A surface that mixes exposed strand edges with hydrophobic helix faces asks two things of a binder: backbone that can pair with the strands, and side chains that can cover the helices without stranding polar groups away from water. Here that surface belonged to an F-box associated domain-containing protein from Caenorhabditis remanei, and the binder was a 71-residue miniprotein. All structures and binding effects below were predicted by computation, and none was measured.

Target sequence: MGSVKIGGEHVRIKMEHLNGYIISYWDNAVNGLKVITDYVTNLFNVDVSDIWASKQSLHMIEWVNSRQKTPLKNVLYSSATATSEEEMIYILKDCRPISRLSIHLKPPQNFRFAEKFPKIDCLEISNSKWVTIDDLLSMDGIDIHLDNASLTNSDLNVFLRHWLS

Starting binder: DAKIKLIVDDDGNVYLPIGFLDEDGNVVGIPHFPLRPDDDDDDLVERKYNAFIDKLSDDDADLDDLQDEFN

Predicted structure:
Amino acid sequence: MGSVKIGGEHVRIKMEHLNGYIISYWDNAVNGLKVITDYVTNLFNVDVSDIWASKQSLHMIEWVNSRQKTPLKNVLYSSATATSEEEMIYILKDCRPISRLSIHLKPPQNFRFAEKFPKIDCLEISNSKWVTIDDLLSMDGIDIHLDNASLTNSDLNVFLRHWLS
Amino acid sequence: DAKIKLIVDDDGNVYLPIGFLDEDGNVVGIPHFPLRPDDDDDDLVERKYNAFIDKLSDDDADLDDLQDEFN
Repeated sequence: MGSVKIGGEHVRIKMEHLNGYIISYWDNAVNGLKVITDYVTNLFNVDVSDIWASKQSLHMIEWVNSRQKTPLKNVLYSSATATSEEEMIYILKDCRPISRLSIHLKPPQNFRFAEKFPKIDCLEISNSKWVTIDDLLSMDGIDIHLDNASLTNSDLNVFLRHWLS
Repeated sequence: DAKIKLIVDDDGNVYLPIGFLDEDGNVVGIPHFPLRPDDDDDDLVERKYNAFIDKLSDDDADLDDLQDEFN
């Protein structure tokens, strides 16, 4: 395990040998996301294309969208804890990926989305009891996957391993 | 010998995934960074990638200095 200097700070890092990815350790994980994102996008002259976010990093999606003109291609959101109405509306309305939005969360009680769904190619919702007939009609032309499954912390770890493999 | 795995999608696009964990080991987020920006050629991207990986393998490396070298 080593450390590096980035953004004026010394950060512990670990190269995970089995899967070949980088693990960095931060006192504030969201700040670490921002520092790493700024560094990598500047070094490689690219924008973020995909993001998997959890409850702790939901505003990371907002931050990425505000700092770059290129829209996100794919967004995956997973949380085992209950999602507030404000968070749910943000995820559905304001994340704005152009290709895929995948939502694996526990929706707020009696949630209703009273707006038009965004234009995306594919929408996946794993706990979809809140989706109404009017919602489905507004999704015309979207590839839709609806499921009634609940997510646990164990499910989140399984999704990480699957997505990285 | 450790290497960062690159992600290749069904269309052949190559991405650098960088994930990070909180102090308890829970995943906080995984942004993906495409490695084929519109204006850079493959040789420049490879040099940047190799330099980045080499710095991550060094103890106490200065990544801010690396970014200055390519700017």

Each variant was compared with the reference, the best design up to that point. Residues belong to the binder unless marked as the target's.

The first variant combined p.Lys48Phe, p.Ala61Gly and p.Gln67Met. Lys48 had rested on target Leu43 and Phe44, hydrogen-bonding to the Leu43 backbone; Ala61 had paired with the backbone of target Lys5, and Gln67 had touched target Tyr39. The variant scored below the reference. It could not be placed reliably on the target, which left the cause open, although phenylalanine cannot supply lysine's side-chain hydrogen bond.

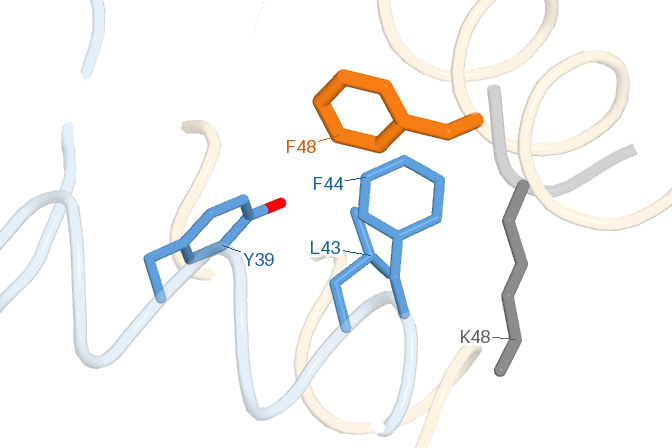
The p.Lys48Phe substitution, laid onto the earlier pose near target Tyr39, Leu43 and Phe44, with the old side chain gray, the new one orange and target residues blue. Only one of the repeated predictions is pictured each time, with dashes for its possible hydrogen bonds; the text follows the consensus of the predictions, so the two can differ.

With p.Lys3Leu, a loop residue that only grazed target Gly20 became hydrophobic. The prediction hardly moved. Leucine reached target Ile23, but this peripheral contact apparently added little, and the starting design remained the reference.

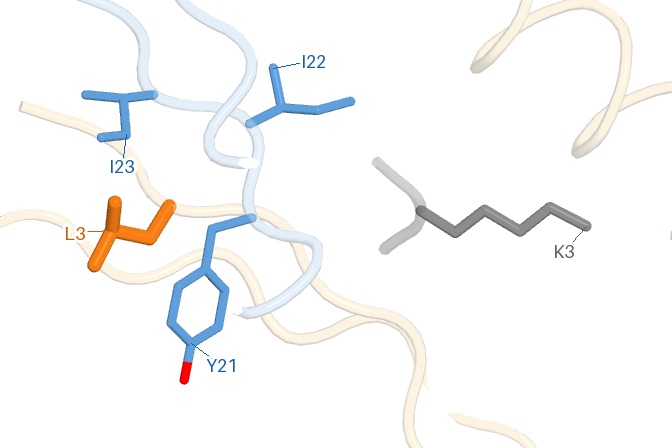
The p.Lys3Leu substitution near target Tyr21, Ile22 and Ile23, with the old binder laid onto the new pose.

Next, p.Ala61Gly was tested alone, in the loop that paired with target Lys5. The modelled interface improved, and this became the reference. The backbone pairing persisted, so glycine may simply have let the loop adopt it with less strain. The first variant's setback thus probably involved its other substitutions.

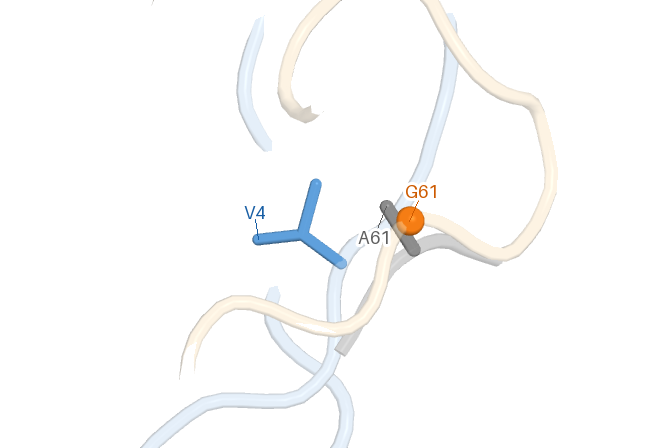
The p.Ala61Gly substitution beside target Val4.

Three conservative substitutions followed: p.Ile18Leu, p.Val28Leu and p.Ile53Val. Ile18 had lain against target Ile22 and Ile36, and Ile53 had brushed target Met15 and Ile22. Val28 had touched target Ala29 and Gln56, with backbone hydrogen bonds to target Ser54 and Ser57. The variant scored level with the reference and was set aside. Leu18 kept both partners, Leu28 kept only target Ala29 and Ser57, and Val53 had no lasting contact, suggesting some tolerance in this packing.

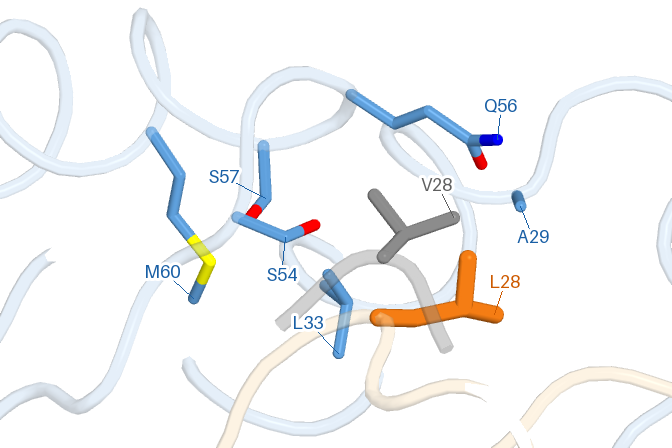
The p.Val28Leu substitution among target Ala29, Ser54, Gln56 and Ser57.

In the second strand, p.Pro17Leu replaced a ring that sat against target Tyr21. The computed result was essentially unchanged, as was the reference. Leucine found no steady partner, while gains and losses elsewhere, mostly near the binder's N-terminus, may have cancelled.

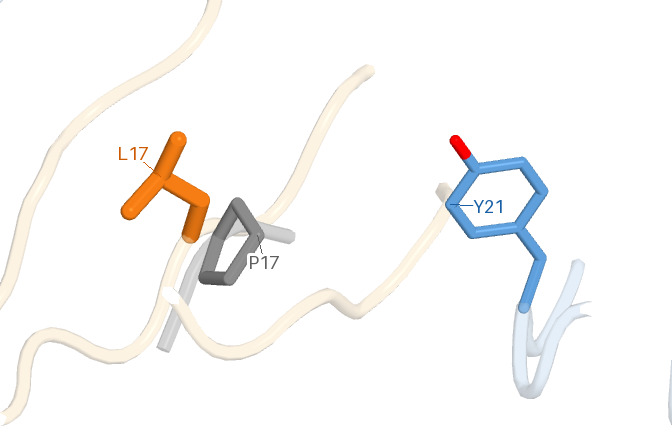
The p.Pro17Leu substitution beside target Tyr21.

Lys5 had touched target Asn19 and Gly20 and paired with the Gly20 backbone; p.Lys5Gly removed its side chain. This came out ahead in the prediction and was adopted. The backbone bond survived, and elsewhere Asp62 formed a salt bridge with target Lys5. As at position 61, flexibility may have helped a residue that bonded through its main chain.

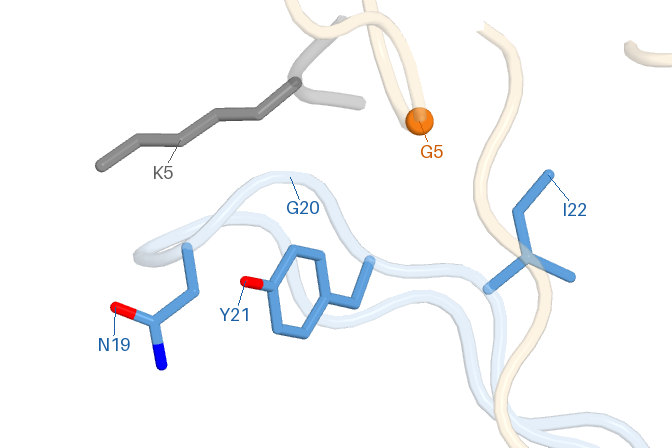
The p.Lys5Gly substitution near target Asn19, Gly20, Tyr21 and Ile22.

On the second helix, p.Gln67Arg altered a residue lying against target Tyr39 and Asn42. It made no clear difference to the prediction and was not kept. Arginine retained only the tyrosine contact, which either long side chain could presumably provide.

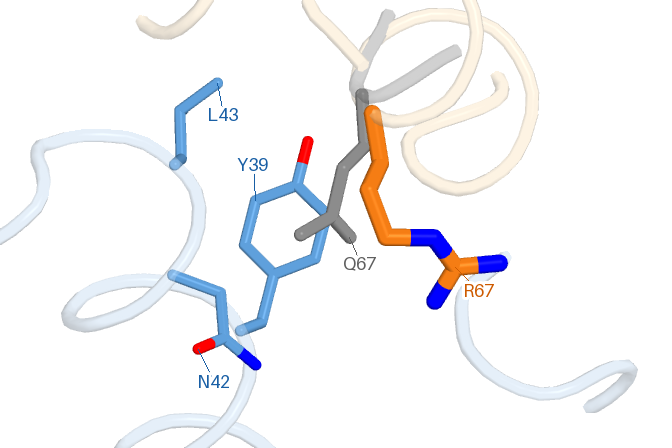
The p.Gln67Arg substitution near target Tyr39, Asn42 and Leu43.

Another variant joined p.Glu23Leu, p.His32Arg and p.Leu63Trp. Glu23 had sat near the like charge of target Asp27, and His32 had paired with the backbone of target Ser49 and Asp50. Leu63 had nestled among target Val4, Ile6 and Tyr39. The modelled interface deteriorated sharply. Leu23 only skimmed target Trp26, and Arg32 and Trp63 kept most of the old contacts, but Gly19 lost its pairing with target Ser24. The bulky tryptophan may have disturbed the fit, though no substitution was isolated.

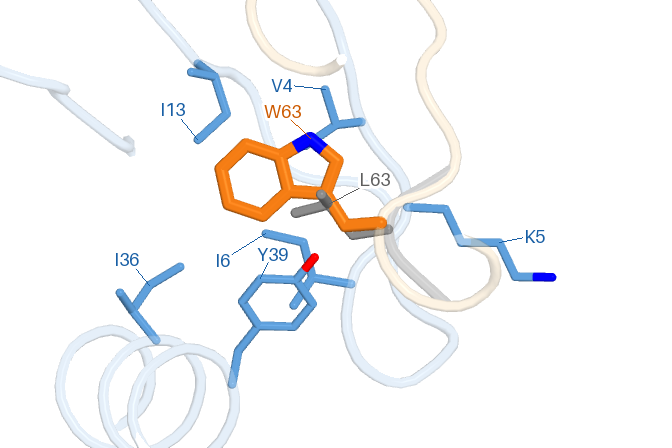
The p.Leu63Trp substitution among target Val4, Ile6, Ile13 and Tyr39.

The pair p.Leu21Val and p.Glu23Lys changed a leucine that touched target Ile23 and Tyr25 and paired with target Ser24, along with the glutamate near target Asp27. Together they were computed to be favorable and entered the reference. Both new residues made backbone hydrogen bonds to target Trp26, extending the strand pairing. Valine's preference for strands and relief of charge repulsion were both plausible contributors.

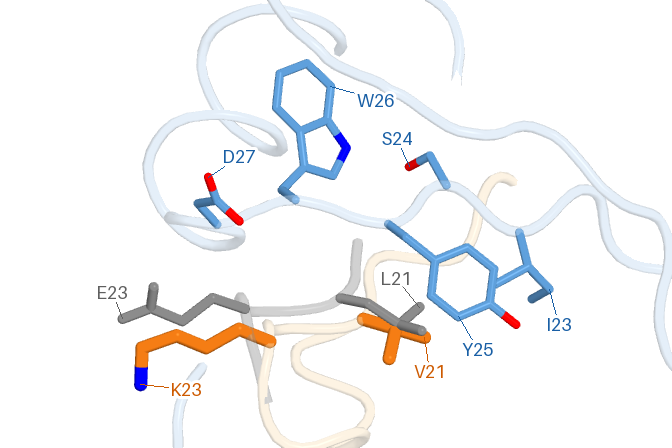
The p.Leu21Val and p.Glu23Lys substitutions along target Ile23 to Asp27.

The third strand then received p.Gly29Ala, p.Ile30Thr and p.Pro31Gln. Gly29 had made only glancing contacts, Ile30 had leaned on target Tyr21 and Trp52, and Pro31 had touched target Leu33. The modelled interaction got stronger, and all three were carried forward. Ala29 and Thr30 reproduced the old contacts, whereas Gln31 added packing on target Val48 and a hydrogen bond to target Thr37. That bond offered a likely explanation, but the gain belonged to the trio.

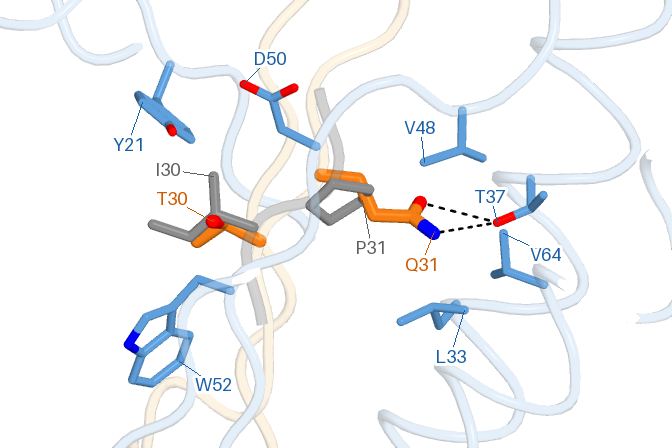
The p.Pro31Gln and p.Ile30Thr substitutions near target Tyr21, Leu33, Thr37, Val48 and Trp52.

Near the N-terminus, p.Ile4Pro replaced a residue touching target Met15 and His17. It scored about even with the reference, which stood. Proline kept only the methionine contact, perhaps compensated by a new backbone bond from Leu6 to target Gly20.

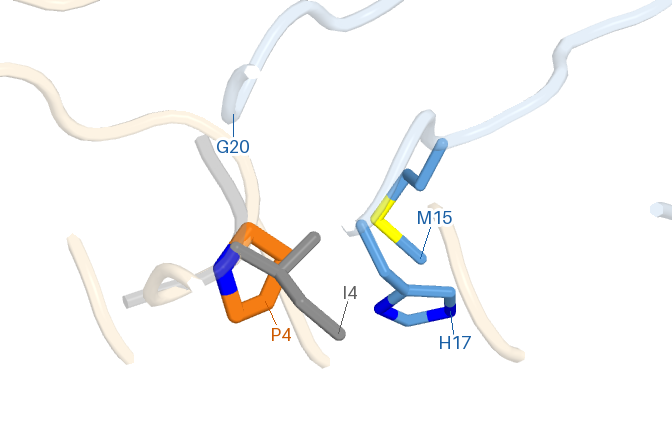
The p.Ile4Pro substitution near target Met15, His17 and Gly20.

The substitutions p.Lys48Arg and p.Leu66Ile involved the lysine bonded to the target Leu43 backbone and a leucine at the fringe of target Tyr39 and Leu43. This variant came out behind in the prediction. Both replacements kept their contacts, yet Leu16, Phe52 and Phe70 lost packing on target Val40, Phe44 and Leu43, respectively. A small shift of the binder's helices might have been responsible.

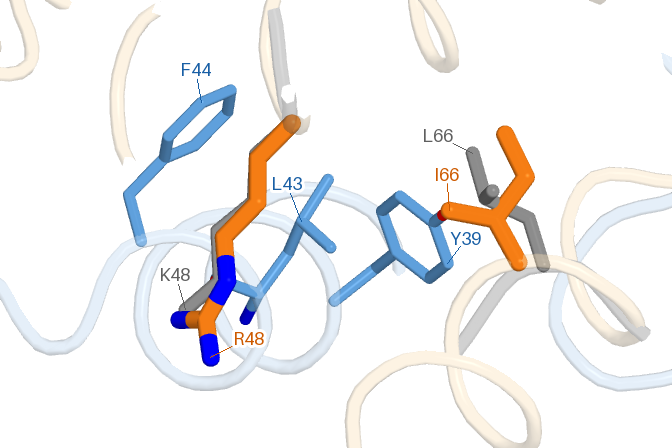
The p.Lys48Arg and p.Leu66Ile substitutions near target Tyr39, Leu43 and Phe44.

Tyr49, in the first helix, had packed against target Phe44 before p.Tyr49Met. The substitution was computed to be unfavorable. Methionine still reached the same ring, so the contacts alone did not explain this; a rigid aromatic partner may have fitted better than a flexible chain.

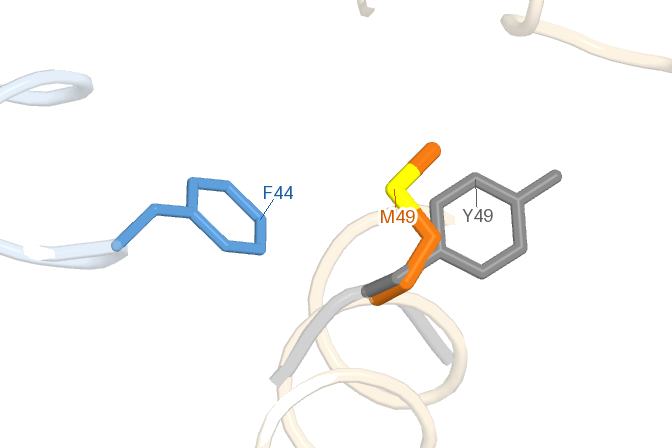
The p.Tyr49Met substitution beside target Phe44.

With p.Gln31Lys, a charged group replaced the amide that bonded to target Thr37 between target Leu33 and Val48. The modelled interaction became much weaker. Lysine kept the hydrogen bond and traded target Val48 for Ile51, while Tyr15, His32 and Phe33 each lost a contact. Burying a charge in these largely nonpolar surroundings probably cost more than the bond returned.

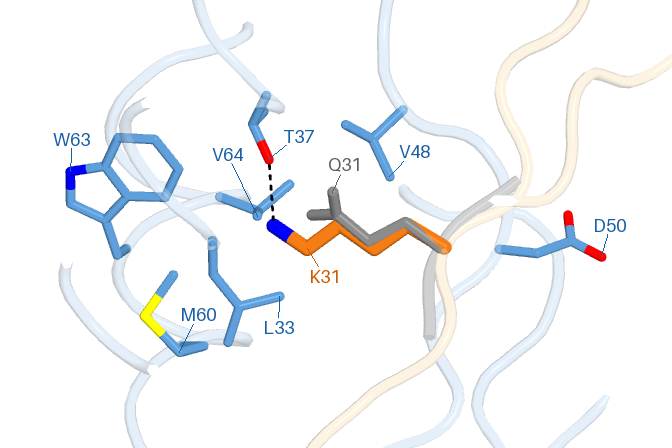
The p.Gln31Lys substitution among target Leu33, Thr37, Val48 and Asp50.

The next variant carried p.Ala29Met and p.Leu56Gln. Ala29 had lain just within reach of target Leu33, Trp52 and Ser57, while Leu56 had occupied a patch formed by target Val4, Ile13, Met15 and Ile22. It scored far below the reference. No dependable binding arrangement emerged; a polar amide in that greasy patch, crowding by methionine, or both could have been the cause.

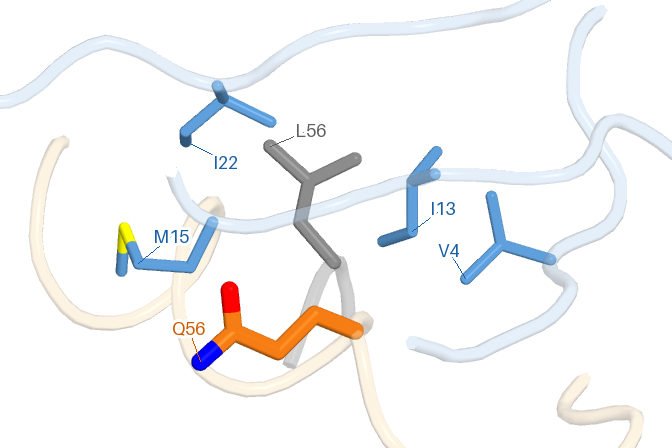
The p.Leu56Gln substitution among target Val4, Ile13, Met15 and Ile22.

Three regions changed together in p.Val21Met, p.Gln31Tyr and p.Asp64Leu. Val21 had paired with target Ser24 and Trp26, Gln31 had bonded to target Thr37, and Asp64 had hydrogen-bonded to the backbone of target Gly7 and Gly8. The combination was computed to be strongly unfavorable. Met21 preserved its contacts, but Leu64 could not make aspartate's bonds. Tyr31 gave up target Thr37 and reached toward target Met60 and Val64, and the salt bridge from Asp9 to target Lys73 disappeared. The extra packing seemingly did not repay the lost polar contacts.

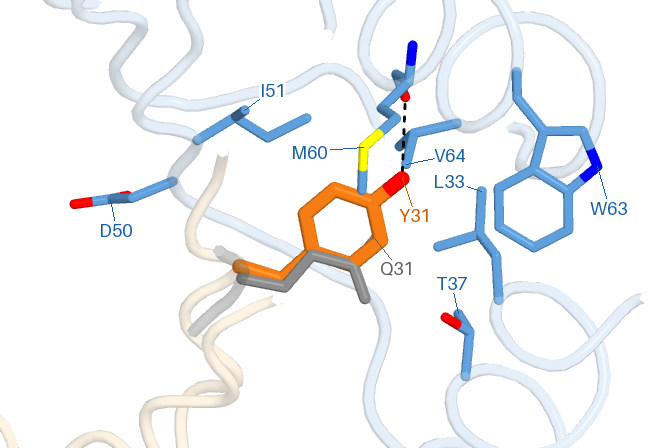
The p.Gln31Tyr substitution among target Leu33, Thr37, Ile51, Met60 and Val64.

In a loop, p.Leu35Phe enlarged a residue resting on target Phe44. The modelled interface held roughly steady, and the reference was retained. The new ring scarcely met target Phe44, while Leu16 moved onto it, possibly making up the difference.

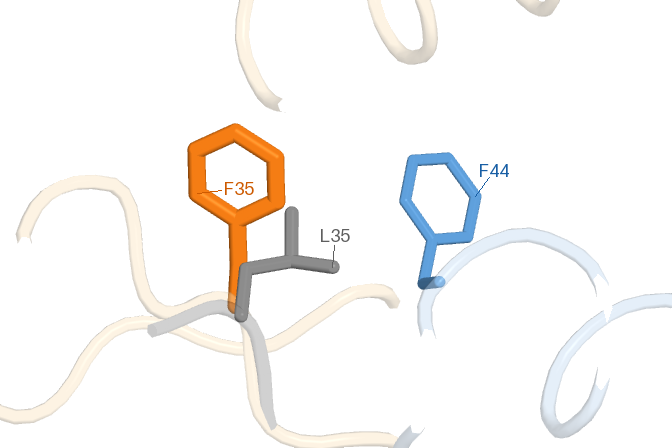
The p.Leu35Phe substitution beside target Phe44.

Val27 had packed on target Trp52, and Leu63 on target Val4, Ile6 and Tyr39, before p.Val27Glu and p.Leu63Ile. The pair fell behind in the prediction. Glutamate left the tryptophan and only grazed target Ser54; isoleucine kept its backbone pairing with target Lys5 but packed on target Ile6 alone. Either loss of hydrophobic cover could have mattered.

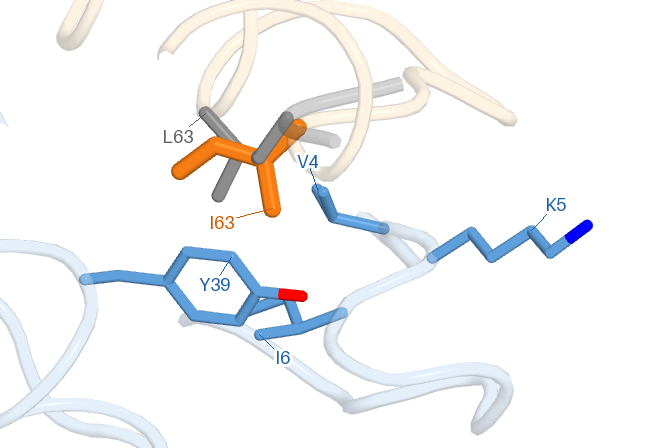
The p.Leu63Ile substitution near target Val4, Lys5, Ile6 and Tyr39.

The best design overall carried p.Lys5Gly, p.Leu21Val, p.Glu23Lys, p.Gly29Ala, p.Ile30Thr, p.Pro31Gln and p.Ala61Gly. It scored far above the starting binder, with a confidently predicted interface.

Final binder: DAKIGLIVDDDGNVYLPIGFVDKDGNVVATQHFPLRPDDDDDDLVERKYNAFIDKLSDDDGDLDDLQDEFN

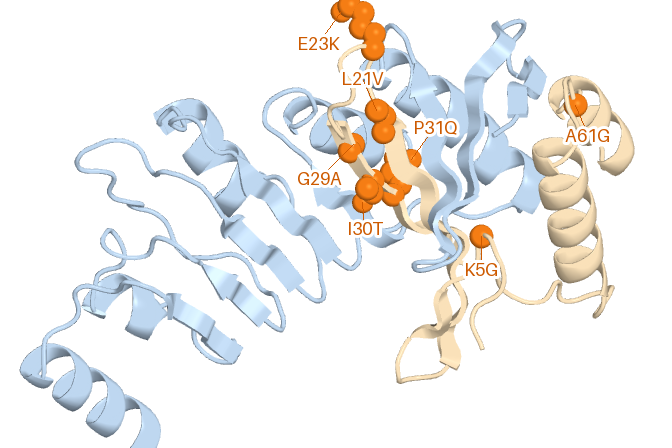
The final complex, with the target pale blue, the binder pale orange and side chains that differ from the start as orange spheres.

The predictions favored a binder that paired its backbone with three stretches of the target: Ser3 to Lys5, Gly20 to Trp26, and Ser49 to Ser54. Glycine suited binder positions 5 and 61, and Val21 with Lys23 suited the approach to target Trp26 and Asp27. The preferred design covered the target helix from Leu33 to Phe44 with Phe20, Phe33, Tyr49 and Phe52, and filled the patches around target Val4 with Leu56 and Leu63. Its polar anchors included a neutral amide at 31 for target Thr37, Lys48 for the target Leu43 backbone, and Asp64 for target Gly7 and Gly8.

The clearest things to avoid, on these predictions, were lysine at 31 and methionine in place of Tyr49. Evidence from combined substitutions also argued, less firmly, against an acid near target Asp27, polar residues at 27 or 56, bulk at 29 or 31, and replacing Lys48, Leu63 or Asp64.